Q: The target is 1H-3-hydroxy-4-oxoquinaldine 2,4-dioxygenase: MPEVQLHGIRVSYDDQGQGEPVLLFMPGWCGSRRVFDELARRCAQWRRALALDWRGHGRSERTTDDFGFGDLVDDALAVIEASRAQEVVPVAMAHAGWVAIELRRRLGVRILKLVLLDWIVLDPPPPFLGALRSLQDPAQWQQTRDQLFSMWLHGLDIPALTYYVREDMGSYPFEMWARAGREISDAYAKAGSPLQALANLDTPVPVLHLYAQPEDPEYLAAQQSFGAAHPWFQVSKLEARSHFPMYEVPGEMAMVIERSVAA

The starting binder is a nanobody, numbered sequentially: QVQLQESGGGLVQPGGSLRLSCAASGSIFDDNIMGWYRQTPGNQRELVATIRSSGTIRYADSLKGRFTISRENAENTVYLQMNSLKPEDTAIYYCKYLLIPWFPISIEYWGQGTQVTVSS

Backbone model:
């Protein structure tokens, strides 16, 4: 398994397939590259696919030191450098989308496109912000996390997804969930919505937002209206029942991503 | 858990009117979307109209002007007023309750359906 050292912190990643542009799979906070096992394998049939674990996550070095958004950007940059990928398409799960945007700022046209997966791209609703605050509270965090897991898994019987949510994501301690709550809250507070942040880039980058949830027609309509006004933005709605469509329709996702990247 | 109680279907002549109602009970969330879908044999359910708890309304384009959706938030009840009914409107009409507790999460509940038959 490839790895890179960054200021004494070991960052682990998978590297499979061949060809550029290279896909860089970036998991969400309190997750791991395991979420991409099937999707990355399918995409690797057409081009090179990298999947990283952030510091403190998955197979990367665990640390008691605090870290934040800027450190995750450094982790992604280090993987890109160590792998020698020249043209890169970040494929970002949820709030890893903030890292994808910053990679475009840092690397310019080497970032050819952003693929954003199942992300809150409009203004964050108050209940979501409330949950992020509760994750930072030692008295409430575990109940909030467990409610989130139950809602994500509601009505589903997909063993790999259940394992990822309850055993992988469920393995992170309070300080990791509190960090996620802080960093996600700060990103939205600083930038507003992700669509606004993307529109404010000096040079537009092509974006595909590929998402399954929520089943909210106003959410889809707002993105379609934004795309009508911004030719670089495209939204594609998946017919999947969870926040983790890569466990439900990985073949469709791989095909949509490849068609978007090869275009 | 949300339970949906539909009523108001039946047999009607072309040009007639019906009013469907659907009451939601159980674990009600502040931000929700209620609405009506319809299904004919061999086809997928199609949107008729939705109304969000905020009051935002959507209609299927083909039904604009003939159908009116409304809701009473205090009783978590949604209504569909169907006017100028045509034989093509014959279908099972289903109430849907879409719960949106947190992004990106939604949970949907469906009623058992009520038959609307417009004689030809």
């Amino acid at each position: 398994m490839p790895e890179v050292q960054l200021h004494g912190i070991r960052v682990s990643y998978d590297d499979q397939g061949q060809g550029e542009p290279v896909l860089l799979f970036m998991p969400g906070w309190c997750g791991s590259r395991r979420v991409f096992d099937e999707l990355a394998r399918r995409c690797a049939q057409w081009r090179r696919a990298l999947a990283l674990d952030w510091r403190g996550h998955g197979r990367s070095e665990r640390t008691t030191d605090d870290f934040g958004f800027g450190d995750l950007v450094d982790d992604a940059l280090a993987v890109i450098e160590a792998s020698r990928a020249q043209e890169v398409v970040p494929v970002a799960m949820a709030h890893a989308g903030w890292v994808a945007i910053e990679l475009r700022r840092r690397l310019g046209v080497r970032i050819l496109k952003l693929v954003l997966l199942d992300w809150i791209v409009l203004d964050p609703p108050p209940p979501f912000l409330g949950a992020l605050r509760s994750l930072q509270d030692p008295a409430q965090w575990q109940q909030t996390r467990d409610q989130l897991f139950s809602m994500w898994l509601h009505g589903l019987d997909i063993p790999a997804l259940t394992y990822y949510v309850r055993e992988d994501m469920g393995s992170y301690p309070f300080e990791m969930w509190a960090r996620a709550g802080r960093e996600i809250s700060d990103a939205y507070a600083k930038a507003g919505s992700p669509l606004q942040a993307l529109a404010n880039l000096d040079t537009p980058v092509p974006v595909l937002h590929l998402y399954a949830q929520p089943e909210d027609p106003e959410y889809l309509a707002a993105q379609q209206s934004f795309g009508a006004a911004h030719p670089w933005f495209q939204v594609s709605k998946l017919e999947a029942r969870s926040h983790f469509p890569m466990y439900e329709v990985p073949g469709e996702m791989a095909m949509v991503i490849e068609r978007s990247v090869a275009a | 858990q949300v339970q949906l109680q539909e009523s108001g279907g039946g047999l009607v002549q072309p040009g007639g009117s019906l009013r469907l109602s659907c009451a939601a009970s159980g674990s009600i969330f502040d931000d929700n979307i209620m609405g009506w879908y319809r299904q004919t044999p061999g086809n997928q359910r199609e949107l008729v109209a939705t109304i969000r708890s905020s009051g935002t309304i959507r209609y299927a384009d083909s039904l604009k002007g003939r159908f009116t959706i409304s809701r009473e938030n205090a009783e978590n009840t949604v209504y569909l007023q169907m006017n100028s009914l045509k034989p093509e409107d014959t279908a099972i009409y289903y109430c849907k309750y879409l719960l949106i507790p947190w992004f990106p999460i939604s949970i949907e509940y469906w009623g058992q359906g009520t038959q609307v038959t417009v004689s030809s």

A: All structures and outcomes here come from computed predictions, not from measured binding.

Q: In the first trial, is complex formation favoured or disfavoured by arginine in place of the binder's Pro101, in CDR3?

A: Favoured, the predictions say, and this becomes the current lead. Both residues rest against target Met151, but the pose shifts. Binder Ile100 gains target Pro214, while binder Trp102 trades the target's Ala131, Leu148 and Met151 for Ile120 and Pro125. Removing proline's ring may let the loop settle differently.

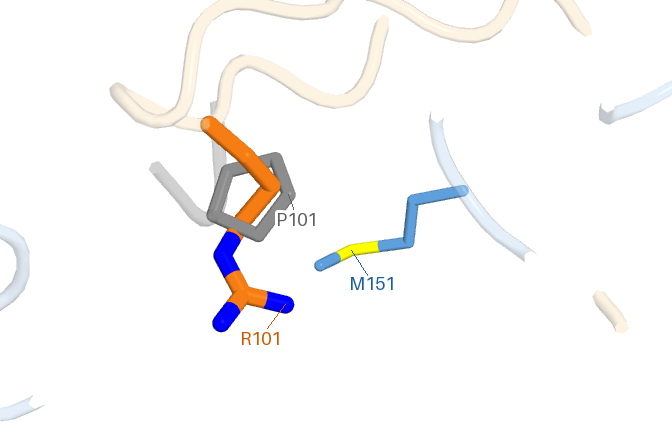
Arginine in place of Pro101 beside Met151, with the old side chain gray, the new one orange and target residues blue. These views use one predicted model apiece and draw its polar contacts as dashes; the text follows the consensus of the predictions, so the two can differ.

Q: Say we put phenylalanine in place of Pro104, also in CDR3. Gain, loss or no real change?

A: A large predicted loss, with no reliable pose. Proline sits against the target's Gln213, Pro214 and His243. The loop in its present form may be unable to accommodate a bigger residue there.

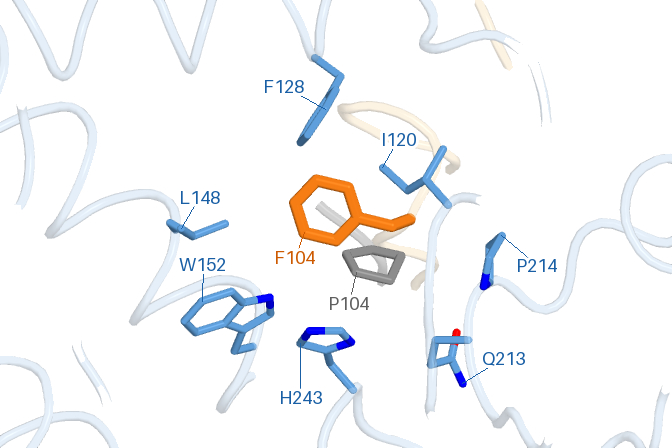
Phenylalanine in place of Pro104, near target Gln213, Pro214 and His243.

Q: Estimate the effect of valine in place of CDR2's Thr56, with phenylalanine in place of Leu98, glutamate in place of Arg101 and leucine in place of Pro104 in CDR3.

A: They likely impair binding severely. Thr56 only grazes target Glu218, but Leu98 meets target Glu215, and the other two hold the contacts just described. With four changes and no dependable pose, the cause stays open.

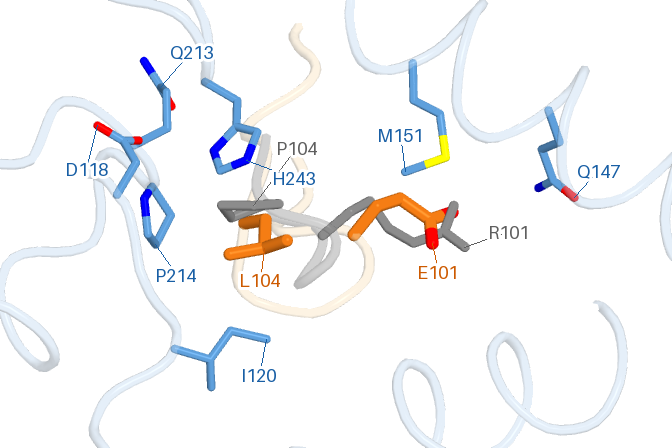
Leucine in place of Pro104 and glutamate in place of Arg101, near target Met151, Gln213 and His243.

Q: Does asparagine in place of CDR3's Phe103 undermine what the current lead does well?

A: Yes, badly, in the prediction, and the pose becomes uncertain. The ring lies against the target's Phe128, Ala131, Leu148 and Met151, while its backbone hydrogen-bonds to Trp152. This version of the loop seems to depend on that hydrophobic packing.

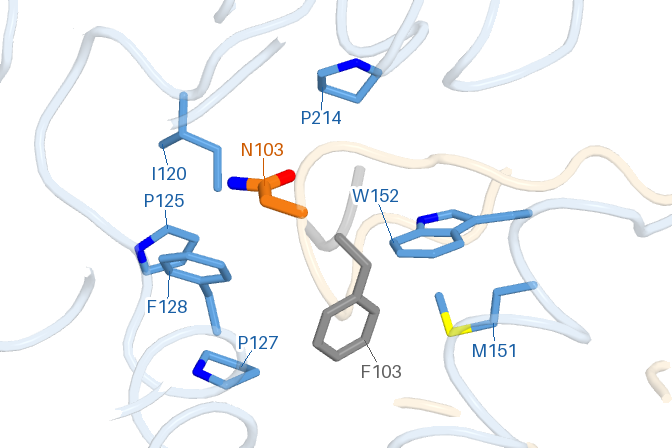
Asparagine in place of Phe103, near target Phe128, Met151 and Trp152.

Q: Does glycine in place of Ser106, further along CDR3, leave affinity intact?

A: No, predicted affinity drops sharply, and no clear pose emerges. Serine hydrogen-bonds to target Gln213 and the backbone of target Glu215. Glycine removes the hydroxyl and adds flexibility, which probably loosens this anchor.

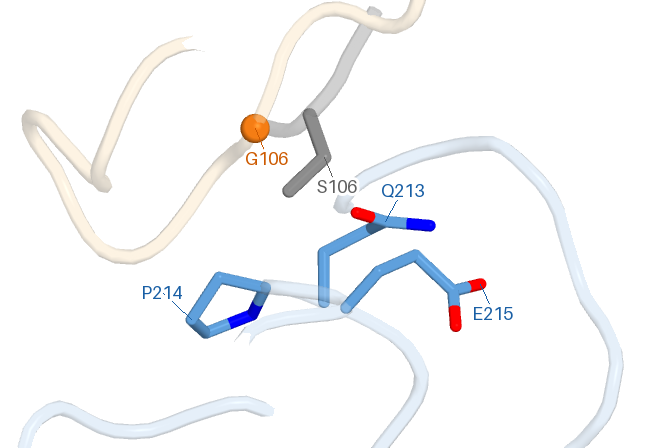
Glycine in place of Ser106, beside target Gln213, Pro214 and Glu215.

Q: Is the complex favoured or disfavoured by phenylalanine in place of Pro104 with threonine in place of Ile105?

A: Strongly disfavoured in the model, with no settled pose. Ile105 normally touches the target's Met151, Trp152 and Gln213. Phe104 already fares poorly alone, so all we learn is that threonine does not rescue it here.

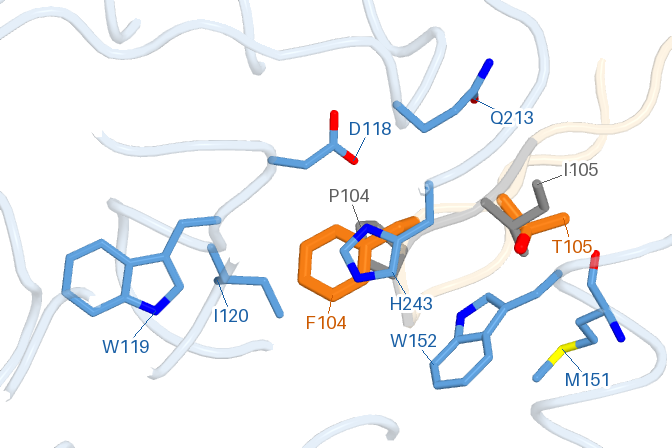
Phenylalanine in place of Pro104 and threonine in place of Ile105, near target Trp152, Gln213 and His243.

Q: Say we use tyrosine in place of CDR1's Asn32 and glycine in place of Pro104. Gain or loss?

A: A large computed loss, leaving the pose in doubt. Asn32 has no consistent target contact, so suspicion falls on losing proline's packing and rigidity, though the changes are not separated.

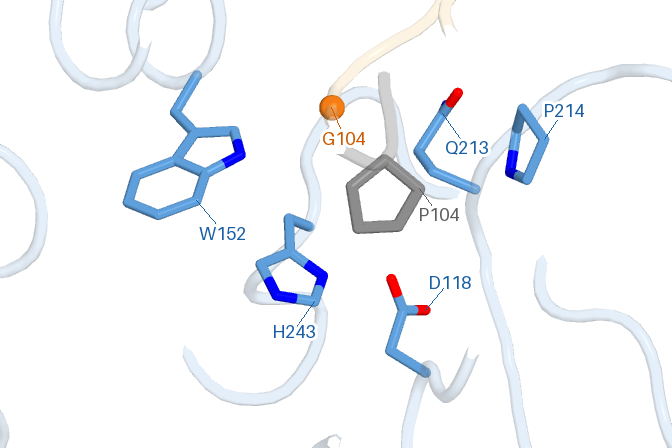
Glycine in place of Pro104, overlaid on the earlier pose near target Gln213, Pro214 and His243.

Q: Estimate how binding responds to arginine in place of Thr56, asparagine in place of Phe103 and phenylalanine in place of Pro104.

A: It is likely much impaired. Both CDR3 changes disrupt the current lead individually, and together they still yield no trustworthy pose. Whether arginine reaches target Glu218 cannot be judged.

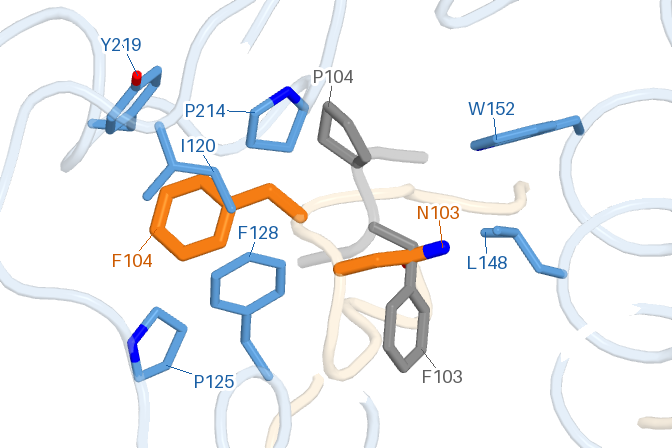
Asparagine in place of Phe103 and phenylalanine in place of Pro104, near target Phe128, Leu148 and Pro214.

Q: Does phenylalanine in place of Arg101, with alanine in place of CDR3's Glu108, undermine the current lead?

A: No, it is predicted to build on it, and both changes carry forward. Position 101 still touches target Met151, while neither residue at 108 makes a lasting contact. An aromatic ring suits methionine, but the contacts are unchanged and cannot explain the gain.

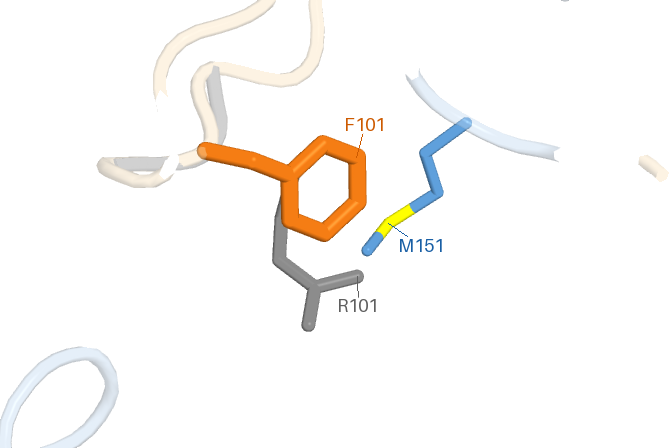
Phenylalanine in place of Arg101, beside target Met151.

Q: Does affinity stay intact with arginine in place of Thr56, proline in place of Phe101, tyrosine in place of Phe103 and alanine in place of Pro104?

A: No, modelled affinity falls steeply. Arg56 forms a salt bridge with target Glu218, and Tyr103 hydrogen-bonds to target His95 and His243. However, Tyr103 loses the backbone bond to target Trp152, and Ala104 touches only target Ile120. Binder Trp102 shifts too, so a rearranged loop may outweigh the new bonds.

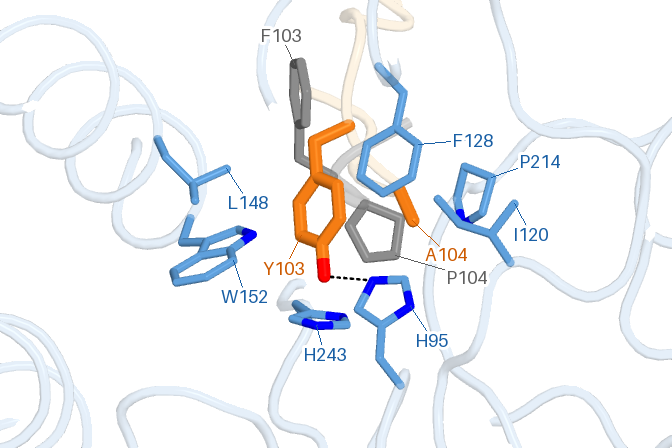
Tyrosine in place of Phe103 and alanine in place of Pro104, near target His95, Ile120 and His243.

Q: Is the complex favoured or disfavoured by methionine in place of CDR2's Arg58, leucine in place of Ile105 and glutamine in place of CDR3's Ile107?

A: Heavily disfavoured, by prediction. Met58 keeps target Pro217. Leu105 keeps target Met151 but loses Trp152, Gln213 and Ser242, while Gln107 keeps target His154 but loses Met151. Thinner packing may contribute, though no single change can be blamed.

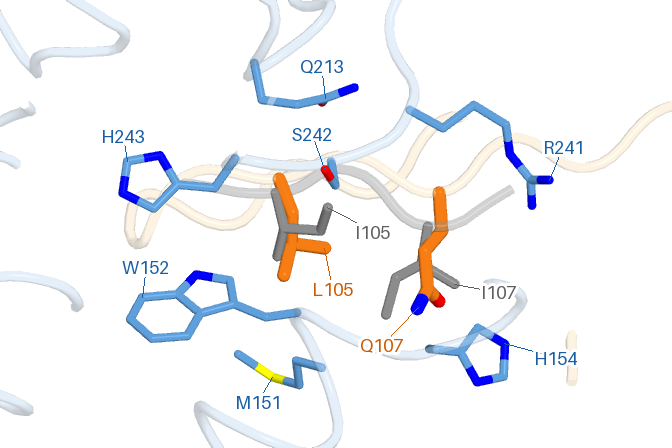
Leucine in place of Ile105 and glutamine in place of Ile107, near target Met151, Trp152 and His154.

Q: Say we combine arginine in place of Thr56, asparagine in place of Phe103 and threonine in place of Ile105. Gain or loss?

A: A predicted gain, making this the current lead. Arg56 merely brushes target Glu218. Asn103 retains the target's Leu148 and Met151 and the backbone bond to Trp152, Thr105 retains only Met151, and binder Ile100 gains target Glu215. The mostly reduced contacts do not explain the result. Asn103 is damaging alone in the earlier lead, so its surroundings evidently matter.

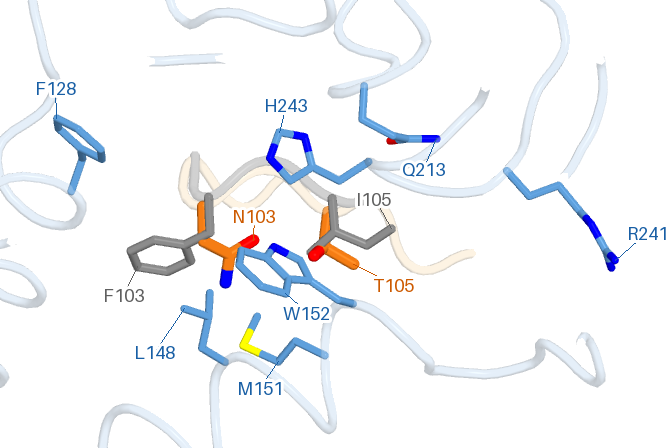
Asparagine in place of Phe103 and threonine in place of Ile105, near target Leu148, Met151 and Trp152.

Q: Estimate the effect of lysine in place of CDR3's Ile100 and methionine in place of Ile107.

A: They likely impair binding greatly, with no convincing pose. Ile100 lies along the target's Pro214, Glu215 and Asp216, and Ile107 against His154. Lysine might seem suited to those acids, but long, flexible side chains may fit less well than compact, branched ones.

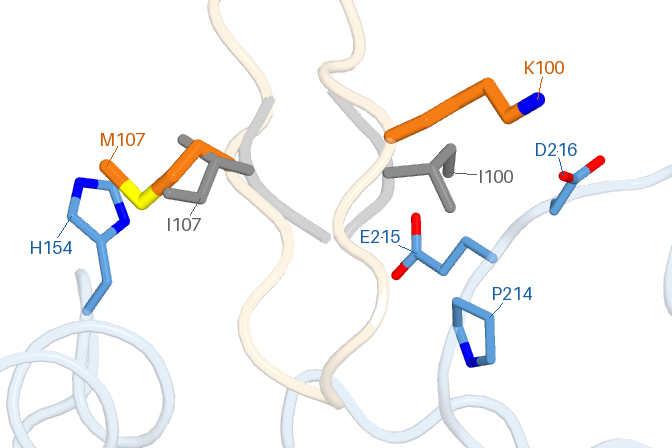
Lysine in place of Ile100 and methionine in place of Ile107, overlaid on the earlier pose near target His154, Glu215 and Asp216.

Q: Is the current lead undermined by tyrosine in place of Arg58, asparagine in place of CDR3's Lys96, leucine in place of Phe101 and phenylalanine in place of Pro104?

A: No, the predictions improve, and all four carry forward. Tyr58 packs against target Glu218 and Ala221, where arginine only skims Pro217 and Ala221. Asn96 gives up a faint touch on target Glu215, and Leu101 keeps target Met151. The pose shifts, bringing binder Leu47 onto target Pro217 as binder Ile33 leaves it.

Phe104 now nestles among the target's Ile120, Pro125, Pro214 and Tyr219, the hydrophobic patch that Phe103 occupies in the starting design. The altered loop may be what lets it fit, although credit belongs to the set.

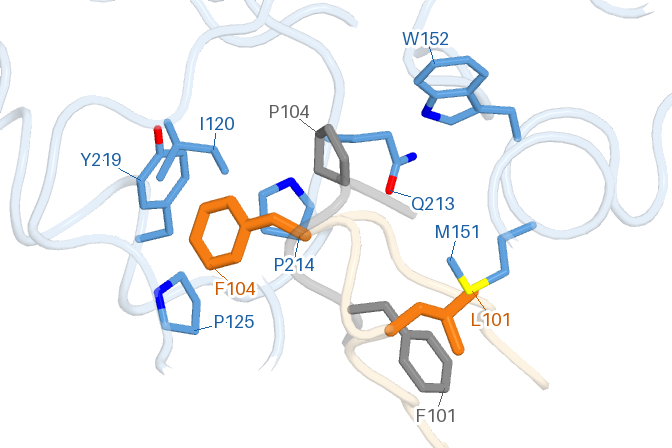
Phenylalanine in place of Pro104 and leucine in place of Phe101, near target Ile120, Pro125, Met151 and Tyr219.

Q: Do isoleucine in place of Leu98 and tryptophan in place of Phe104 leave affinity intact?

A: No, computed affinity drops. Ile98 keeps target Glu215 but loses Asp216. Trp104 touches the same four target residues as phenylalanine, so the extra bulk finds no new partner. Either change could be responsible.

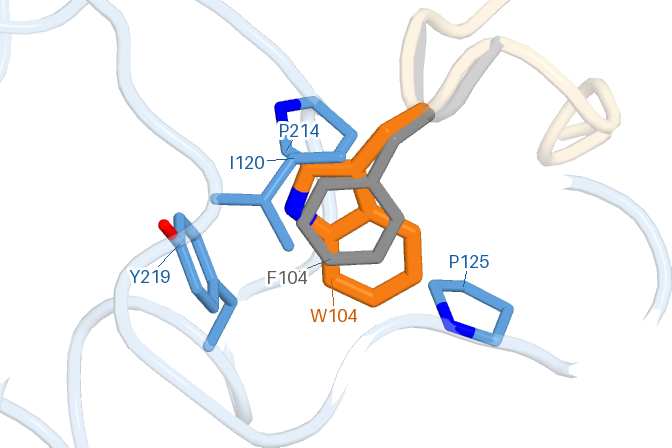
Tryptophan in place of Phe104, among target Ile120, Pro125, Pro214 and Tyr219.

Q: Is the complex favoured or disfavoured by tyrosine in place of CDR3's Trp102?

A: Strongly disfavoured, as modelled. Tyrosine keeps the target's Pro127, Ala131, Thr144 and Leu148, and adds hydrogen bonds to Gln147 and the Phe128 backbone. Yet it loses target Met151, and binder Asn103 slips off target Leu148 and Met151. Tryptophan's broader ring probably holds this region together better.

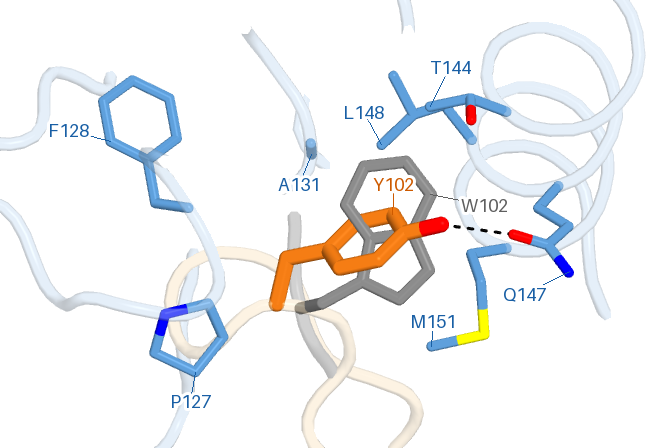
Tyrosine in place of Trp102, near target Phe128, Gln147, Leu148 and Met151.

Q: Which design comes out best overall?

A: The lead from the fourteenth trial, with a confident modelled interface and far better predicted binding than the start. It carries Arg56, Tyr58, Asn96, Leu101, Asn103, Phe104, Thr105 and Ala108: QVQLQESGGGLVQPGGSLRLSCAASGSIFDDNIMGWYRQTPGNQRELVATIRSSGRIYYADSLKGRFTISRENAENTVYLQMNSLKPEDTAIYYCNYLLILWNFTSIAYWGQGTQVTVSS

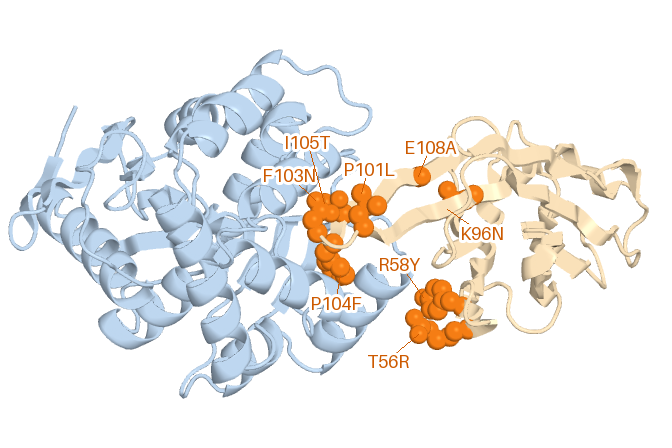
The final complex, with the target pale blue, the binder pale orange and side chains that differ from the start as orange spheres.

Q: What does this target want from a binder?

A: The predictions favour hydrophobic CDR3 packing supported by polar anchors. Binder Trp102 covers the target's helical surface around Leu148 and Met151, flanked by Leu101 and Asn103, while Phe104 fills the patch between target Ile120 and Tyr219. Binder Ser106 bonds to target Gln213 and Glu215, with aliphatic Leu98 and Ile107 packing on either side. In CDR2, Arg52 pairs with target Asp216 and Glu218, and Arg56 with Glu218, beside Tyr58's ring.

They disfavour glycine at binder position 106, tyrosine at 102, and trading established packing for extra hydrogen bonds. Asn103 and Phe104 are favoured only alongside other changes, so the loop is best judged as a unit.